User: The target is a RelE/ParE family toxin from a Runella type II toxin-antitoxin system, possibly just one domain of it.

Target: MAFQIIYSPNSQEDIREILVYLLDKWGFEASHNFSEFLIDTVDMLVQQPYAGRKHELLSSVREFRVKPHYLVYYSVLEEQQIIHVLNIVDSRRKR

Starting 84-residue minibinder: QSLFFFFEIILERLMERVRNYKSQGSSSEPVRNVLKELRKLAKSFVKRFNKSGDEEDREEFEYYAERLREFLKENEDDDDDDDD

Predicted structure:
Amino acid sequence: MAFQIIYSPNSQEDIREILVYLLDKWGFEASHNFSEFLIDTVDMLVQQPYAGRKHELLSSVREFRVKPHYLVYYSVLEEQQIIHVLNIVDSRRKR
Amino acid sequence: QSLFFFFEIILERLMERVRNYKSQGSSSEPVRNVLKELRKLAKSFVKRFNKSGDEEDREEFEYYAERLREFLKENEDDDDDDDD
């Protein structure tokens, strides 16, 4: 009944790169805060799978902002009750 | 599940920093600062695990907690606890 979160290999690599970058450049608190923001965002998406904005070109893909300037791209696999996290990107670099 | 993935990434990077400082013959202060960050990470991790109440994560939680405890013991001489 409740949705489960699955992180794609690409999203896992994205998370690792972001956490290490933040830790190395901005320190422990920046990296740790991002992990907390992401966990909270993903927990909210479990409760509201369709909260993210639909992607302009990929109708099965949605996006949701993670503070302060990251975007989570994900798909809702309704039949399987899965939120499939596809990528996490820096929104400032995307556009 | 996903809780430990984030924790592991930060944990491994901080442990790597301690090892690198020691291999470079650095003074104890940089090592001591990283050990303080590791203790902060540990407290946050315990708090989040207790808050979730997810028993299926207990074995993995205890694995990482033991690794951190042993790492802190290995670096006890550089620890700031004796100053208090």

How does this design sit?

Advisor: The structures and outcomes here are computed by a prediction model, not measured, so real binding may differ. On the binder's first helix, Phe5, Phe6 and Ile9 cover a largely hydrophobic target surface including Ile15, Leu19, Leu38 and Ile39, while Arg13 and Arg17 pair with target Asp24. Binder Ile10 and Leu14 join Glu37, Lys40 and Leu41 of the second helix around target Phe28. Further along, binder Ser44 meets target His32, and binder Arg48 pairs with target Glu36 and Asp40.

User: I only have budget for variants that improve binding. Does R13N qualify?

Advisor: It doesn't; predicted binding goes down. Binder Arg13 lies along target Val20 and Leu23 and forms a salt bridge with Asp24. Short, neutral asparagine keeps only Leu23, suggesting that reach and charge matter here.

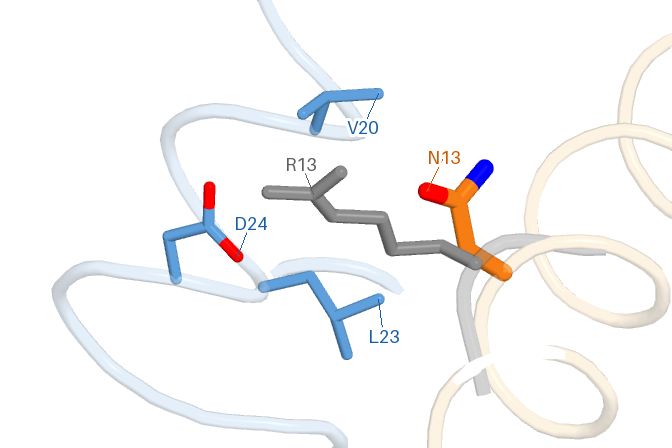
R13N beside target Val20, Leu23 and Asp24, with the old side chain gray, the new one orange and target residues blue. Each close-up shows one of several predicted models, with close polar atoms joined by dashes; the description keeps to bonds found in a majority of the models.

User: Suppose someone swapped in L14I. Would that be an upgrade?

Advisor: No, a predicted downgrade. Binder Leu14 rests against target Leu23 and Phe28, whereas isoleucine only grazes Leu23. Binder Arg17 also loses its hydrogen bond to that residue's backbone. Branching closer to the main chain probably fits this spot poorly.

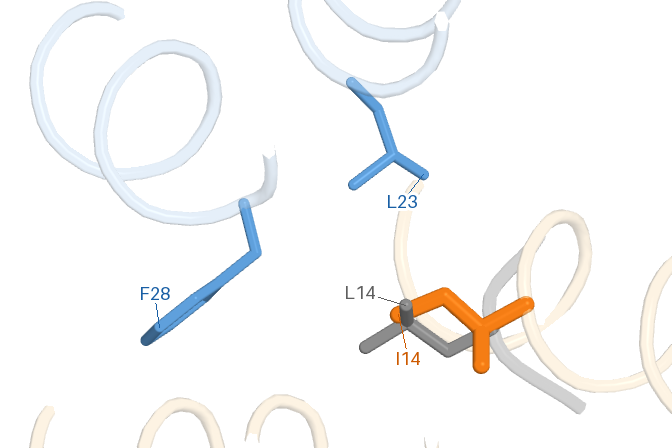
L14I with target Leu23 and Phe28.

User: Does E29A leave the binder's affinity intact?

Advisor: Yes, predicted affinity is intact. Position 29 on the binder's second helix makes no lasting target contact as glutamate or alanine. With nothing gained, the starting design remains the current lead.

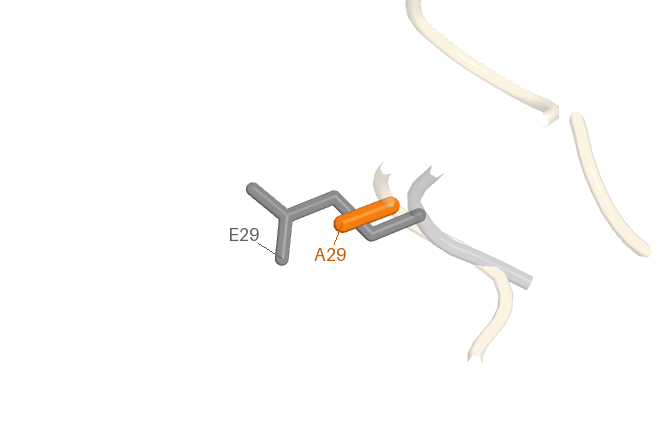
E29A, with no target residue near enough to draw.

User: Is I9Y deleterious to binding?

Advisor: Yes, deleterious in the model. Binder Ile9 sits against target Arg16 and Leu19. Tyrosine keeps both, adding Ile15 and a hydrogen bond to the target's Gln12 backbone. These contacts don't explain the decline, though the ring may be too bulky.

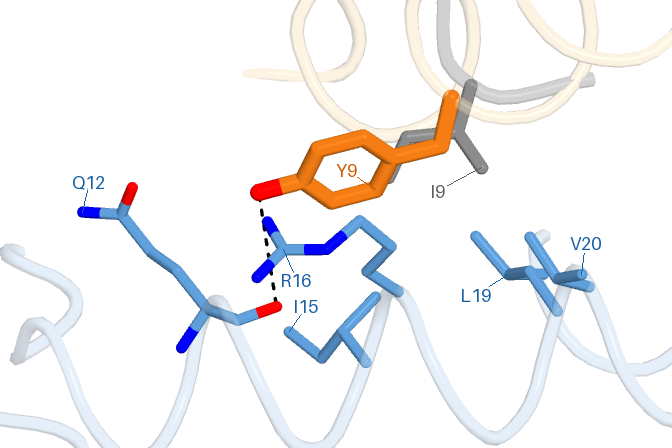
I9Y among target Gln12, Ile15, Arg16, Leu19 and Val20.

User: Tighter or looser binding after R13Y?

Advisor: Looser, by prediction. Tyrosine still covers target Val20 and Leu23 but cannot replace arginine's salt bridge to Asp24. Binder Leu14 and Arg17 also lose their hold on target Leu23. Packing alone seems insufficient at this position.

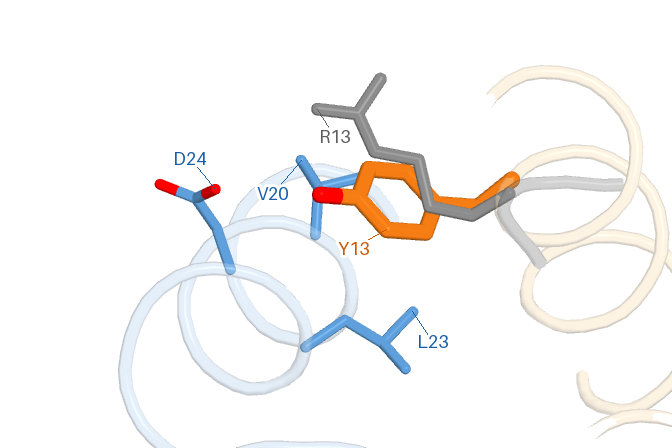
R13Y near target Val20, Leu23 and Asp24.

User: Is F7Q tolerated without loss of affinity?

Advisor: Yes, and predicted affinity even improves. Binder Phe7 has no stable target contact, while glutamine brushes target Glu36 and Ile39. Binder Arg48 loses its salt bridges, so the contacts hardly explain the gain. A polar side chain may simply suit the interface rim better. This variant becomes the current lead.

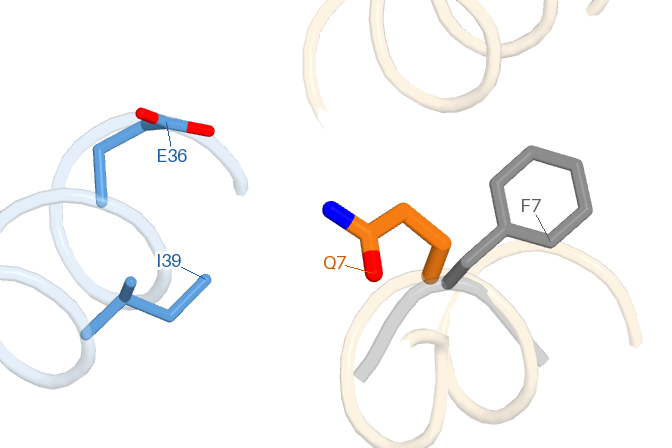
F7Q with target Glu36 and Ile39.

User: Would L41Q earn a place in a budget reserved for better binders?

Advisor: No; predicted binding falls sharply. Binder Leu41 presses against target Phe28, and with glutamine the model cannot place the binder with confidence. A polar amide may be a poor partner for that ring, but any structural explanation is uncertain.

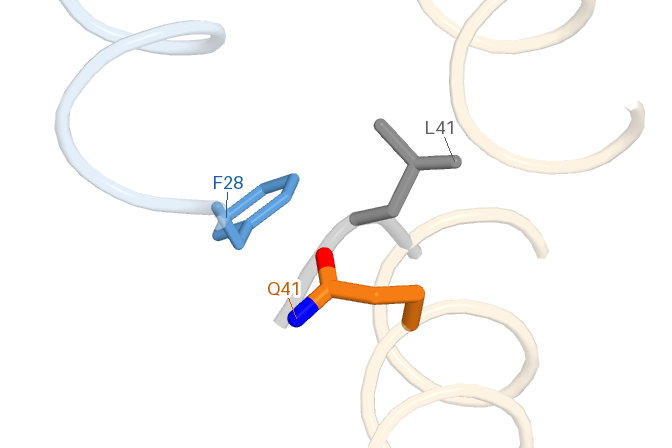
L41Q beside target Phe28.

User: Suppose we swap in I10K. Is that an upgrade?

Advisor: No, a large predicted downgrade. Lysine keeps binder Ile10's contact with target Phe28 and also touches Leu23, but placing a charge among these hydrophobic groups is probably costly. Elsewhere, binder Phe6 loses target Tyr7, and binder Arg48 loses target Ile39.

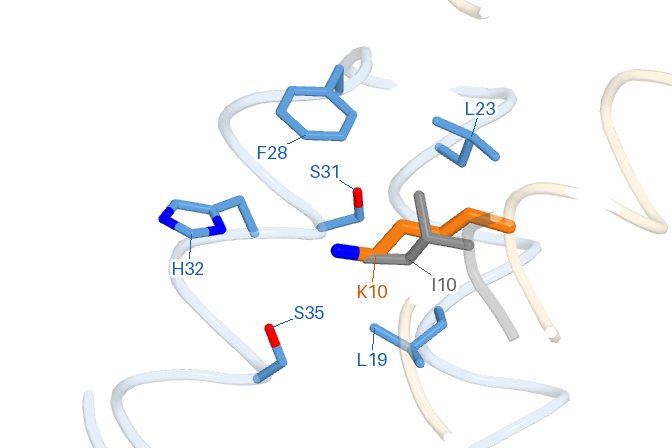
I10K amid target Leu19, Leu23, Phe28, Ser31, His32 and Ser35.

User: With F7Q now in place, does R13Y leave affinity intact?

Advisor: No, predicted affinity drops steeply. Tyrosine keeps target Val20 and Leu23 and now hydrogen-bonds to Asp24, apparently a poor substitute for arginine's salt bridge. Other losses include binder Arg17's bond to the target Leu23 backbone and binder Lys40's pairing with target Glu29.

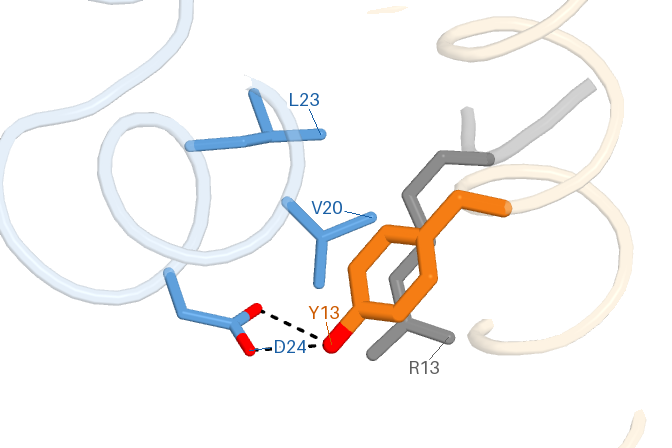
R13Y alongside target Val20, Leu23 and Asp24.

User: Is S44V deleterious to binding?

Advisor: No; it is predicted to be advantageous. Binder Ser44 touches and hydrogen-bonds to target His32. Valine gives up the bond but keeps the packing, and its larger nonpolar surface may suit the ring better. Binder Glu37 gains a hydrogen bond to the target's Phe28 backbone, although binder Phe6 loses target Tyr7 and binder Arg48 loses target Ile39. The current lead now carries F7Q/S44V.

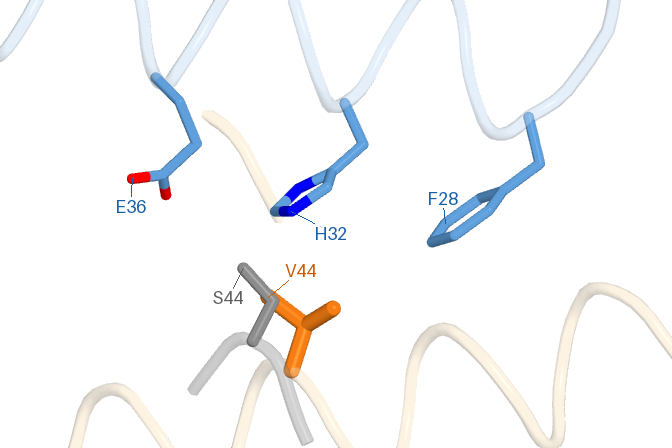
S44V with target Phe28, His32 and Glu36.

User: Tighter or looser after I10M?

Advisor: Neither, really, in the prediction. Binder Ile10 now touches target Leu23, Phe28 and Ser31. Methionine keeps these and reaches His32, plausibly fitting because it is flexible and uncharged. The added contact brings no clear benefit, so isoleucine stays.

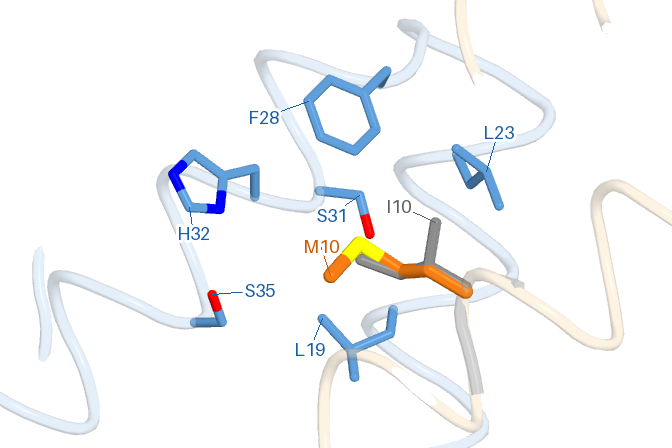
I10M among target Leu19, Leu23, Phe28, Ser31, His32 and Ser35.

User: Is R13K tolerated without loss of affinity?

Advisor: No, the model expects some affinity to be lost. Lysine retains the charge and the packing on target Val20 and Leu23, yet misses the Asp24 salt bridge. Binder Ile10 also loses target Leu23, and binder Glu37 loses its backbone bond. Every replacement for Arg13 forfeits the bridge, suggesting that arginine's long reach and broad charged tip are needed.

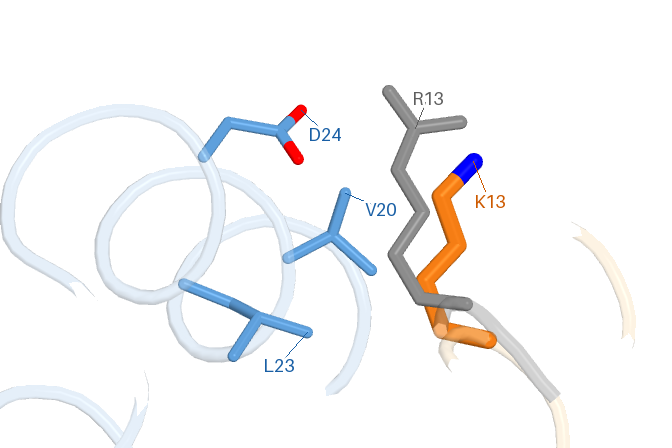
R13K near target Val20, Leu23 and Asp24.

User: I can only pay for improved binding. Does F6H qualify?

Advisor: It qualifies; predicted binding goes up. Binder Phe6 lies against target Ile15, Leu19, Ser35, Leu38 and Ile39. Histidine lets go of Ile15, keeps the rest and hydrogen-bonds to Ser35. A ring that both packs and satisfies that hydroxyl probably suits this partly polar patch. The current lead becomes F6H/F7Q/S44V.

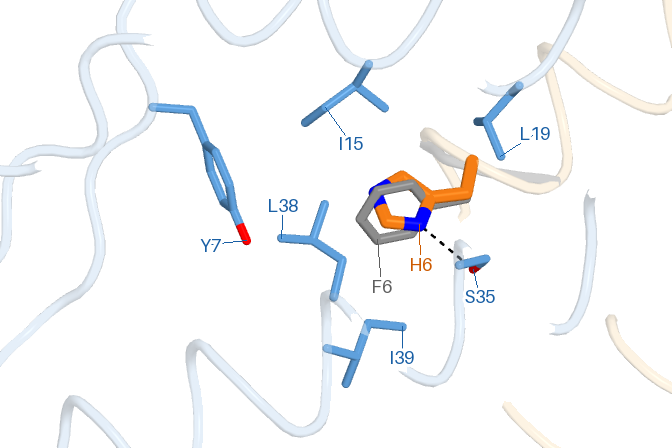
F6H with target Tyr7, Ile15, Leu19, Ser35, Leu38 and Ile39.

User: Would swapping in Q1M be an upgrade?

Advisor: No, more of a wash in the model. Gln1, in the binder's terminal loop, touches target Tyr7, and methionine adds target Gln12. A chain end may be too mobile to profit from that, and the swap is not kept.

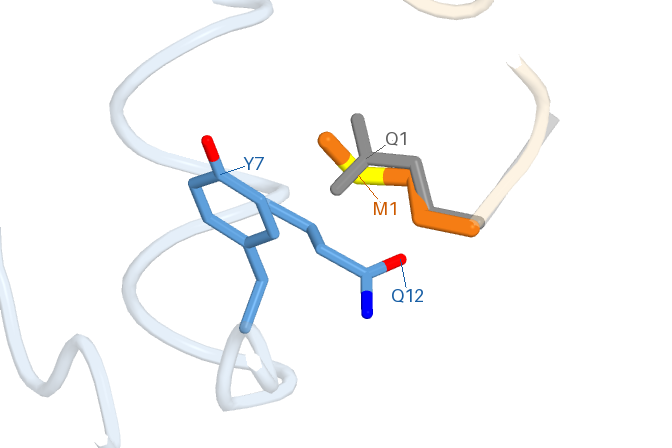
Q1M beside target Tyr7 and Gln12.

User: Now that the binder has His6, does I10M leave affinity intact?

Advisor: Yes, computed affinity is about the same. Methionine keeps isoleucine's contacts with target Leu23 and Ser31, though it loses Phe28. The position seems to accept either hydrophobic shape, and the current lead keeps Ile10.

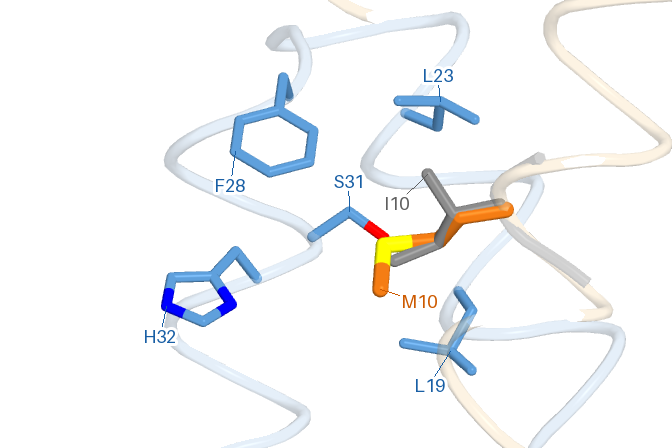
I10M with target Leu19, Leu23, Phe28, Ser31 and His32.

User: Is L41Q deleterious on the current lead?

Advisor: Yes, severely so by prediction. This time glutamine touches target Phe28, as leucine does. Binder Lys40 loses its salt bridge to target Glu29, while binder Arg17 gains one to target Asp24. That trade hardly explains so large a drop; touching the ring is apparently not enough.

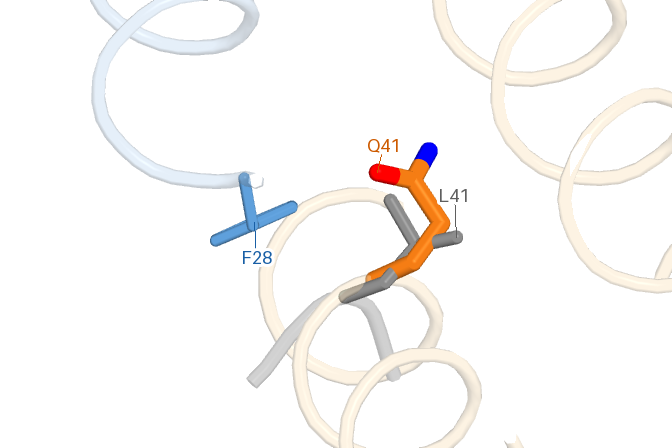
L41Q next to target Phe28.

User: Tighter or looser after L41M?

Advisor: Much looser, the model predicts. Methionine also touches target Phe28, but contacts shift elsewhere. Binder Phe5 loses target Gln12 and Ile15, binder His6 trades target Leu38 for Ile15, and binder Leu3 and Val44 pick up target Ile39 and Phe28, respectively. Since polar and nonpolar replacements both fare badly, leucine's particular shape probably helps seat the helices.

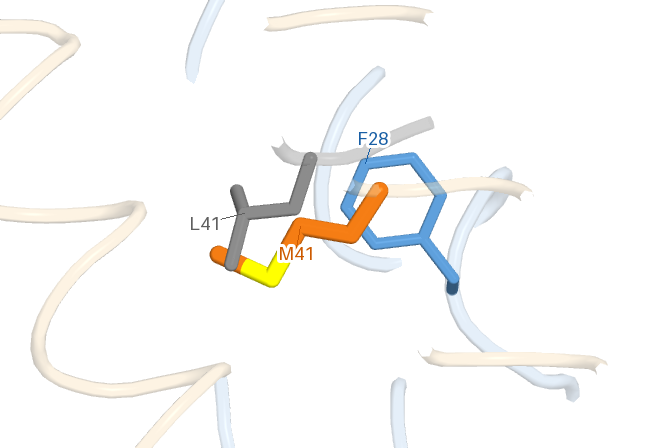
L41M against target Phe28.

User: Which design comes out best overall?

Advisor: The F6H/F7Q/S44V variant, which is predicted to bind far better than the starting design and has a confidently modelled interface.

Final sequence: QSLFFHQEIILERLMERVRNYKSQGSSSEPVRNVLKELRKLAKVFVKRFNKSGDEEDREEFEYYAERLREFLKENEDDDDDDDD

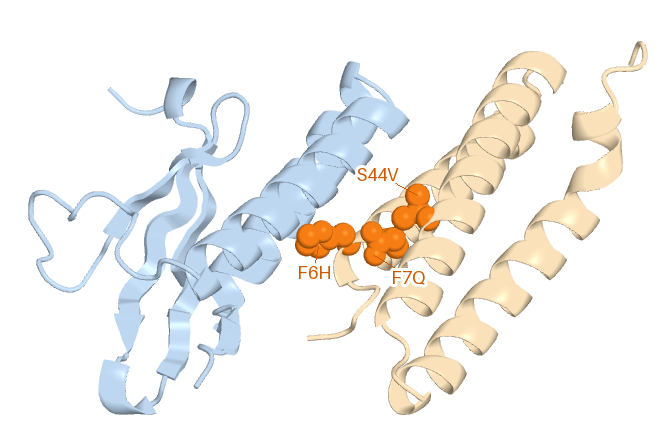
The whole final complex, with the target pale blue, the binder pale orange and the side chains that differ from the start as orange spheres.

User: What does this target want from a binder?

Advisor: The predictions favor hydrophobic cover for target Leu19, Leu23 and Phe28, with well-placed polar partners around it. On the binder's first helix, that means Ile9, isoleucine or methionine at 10, and Leu14. Binder Arg13 supplies the salt bridge to target Asp24, binder His6 offers both packing and a hydrogen bond to target Ser35, and polar Gln7 suits the rim.

On the second helix, they favor Leu41 against target Phe28 and a small hydrophobic Val44 against target His32. Binder Phe5, Glu37 and Lys40 also contribute contacts, though no swap tests them, while the swaps at binder positions 1 and 29 make little difference.

In the binder, the predictions argue against lysine at 10, tyrosine at 9, isoleucine at 14 and replacing Arg13 or Leu41, even with a similar residue. Extra contacts alone are no guarantee of better predicted binding.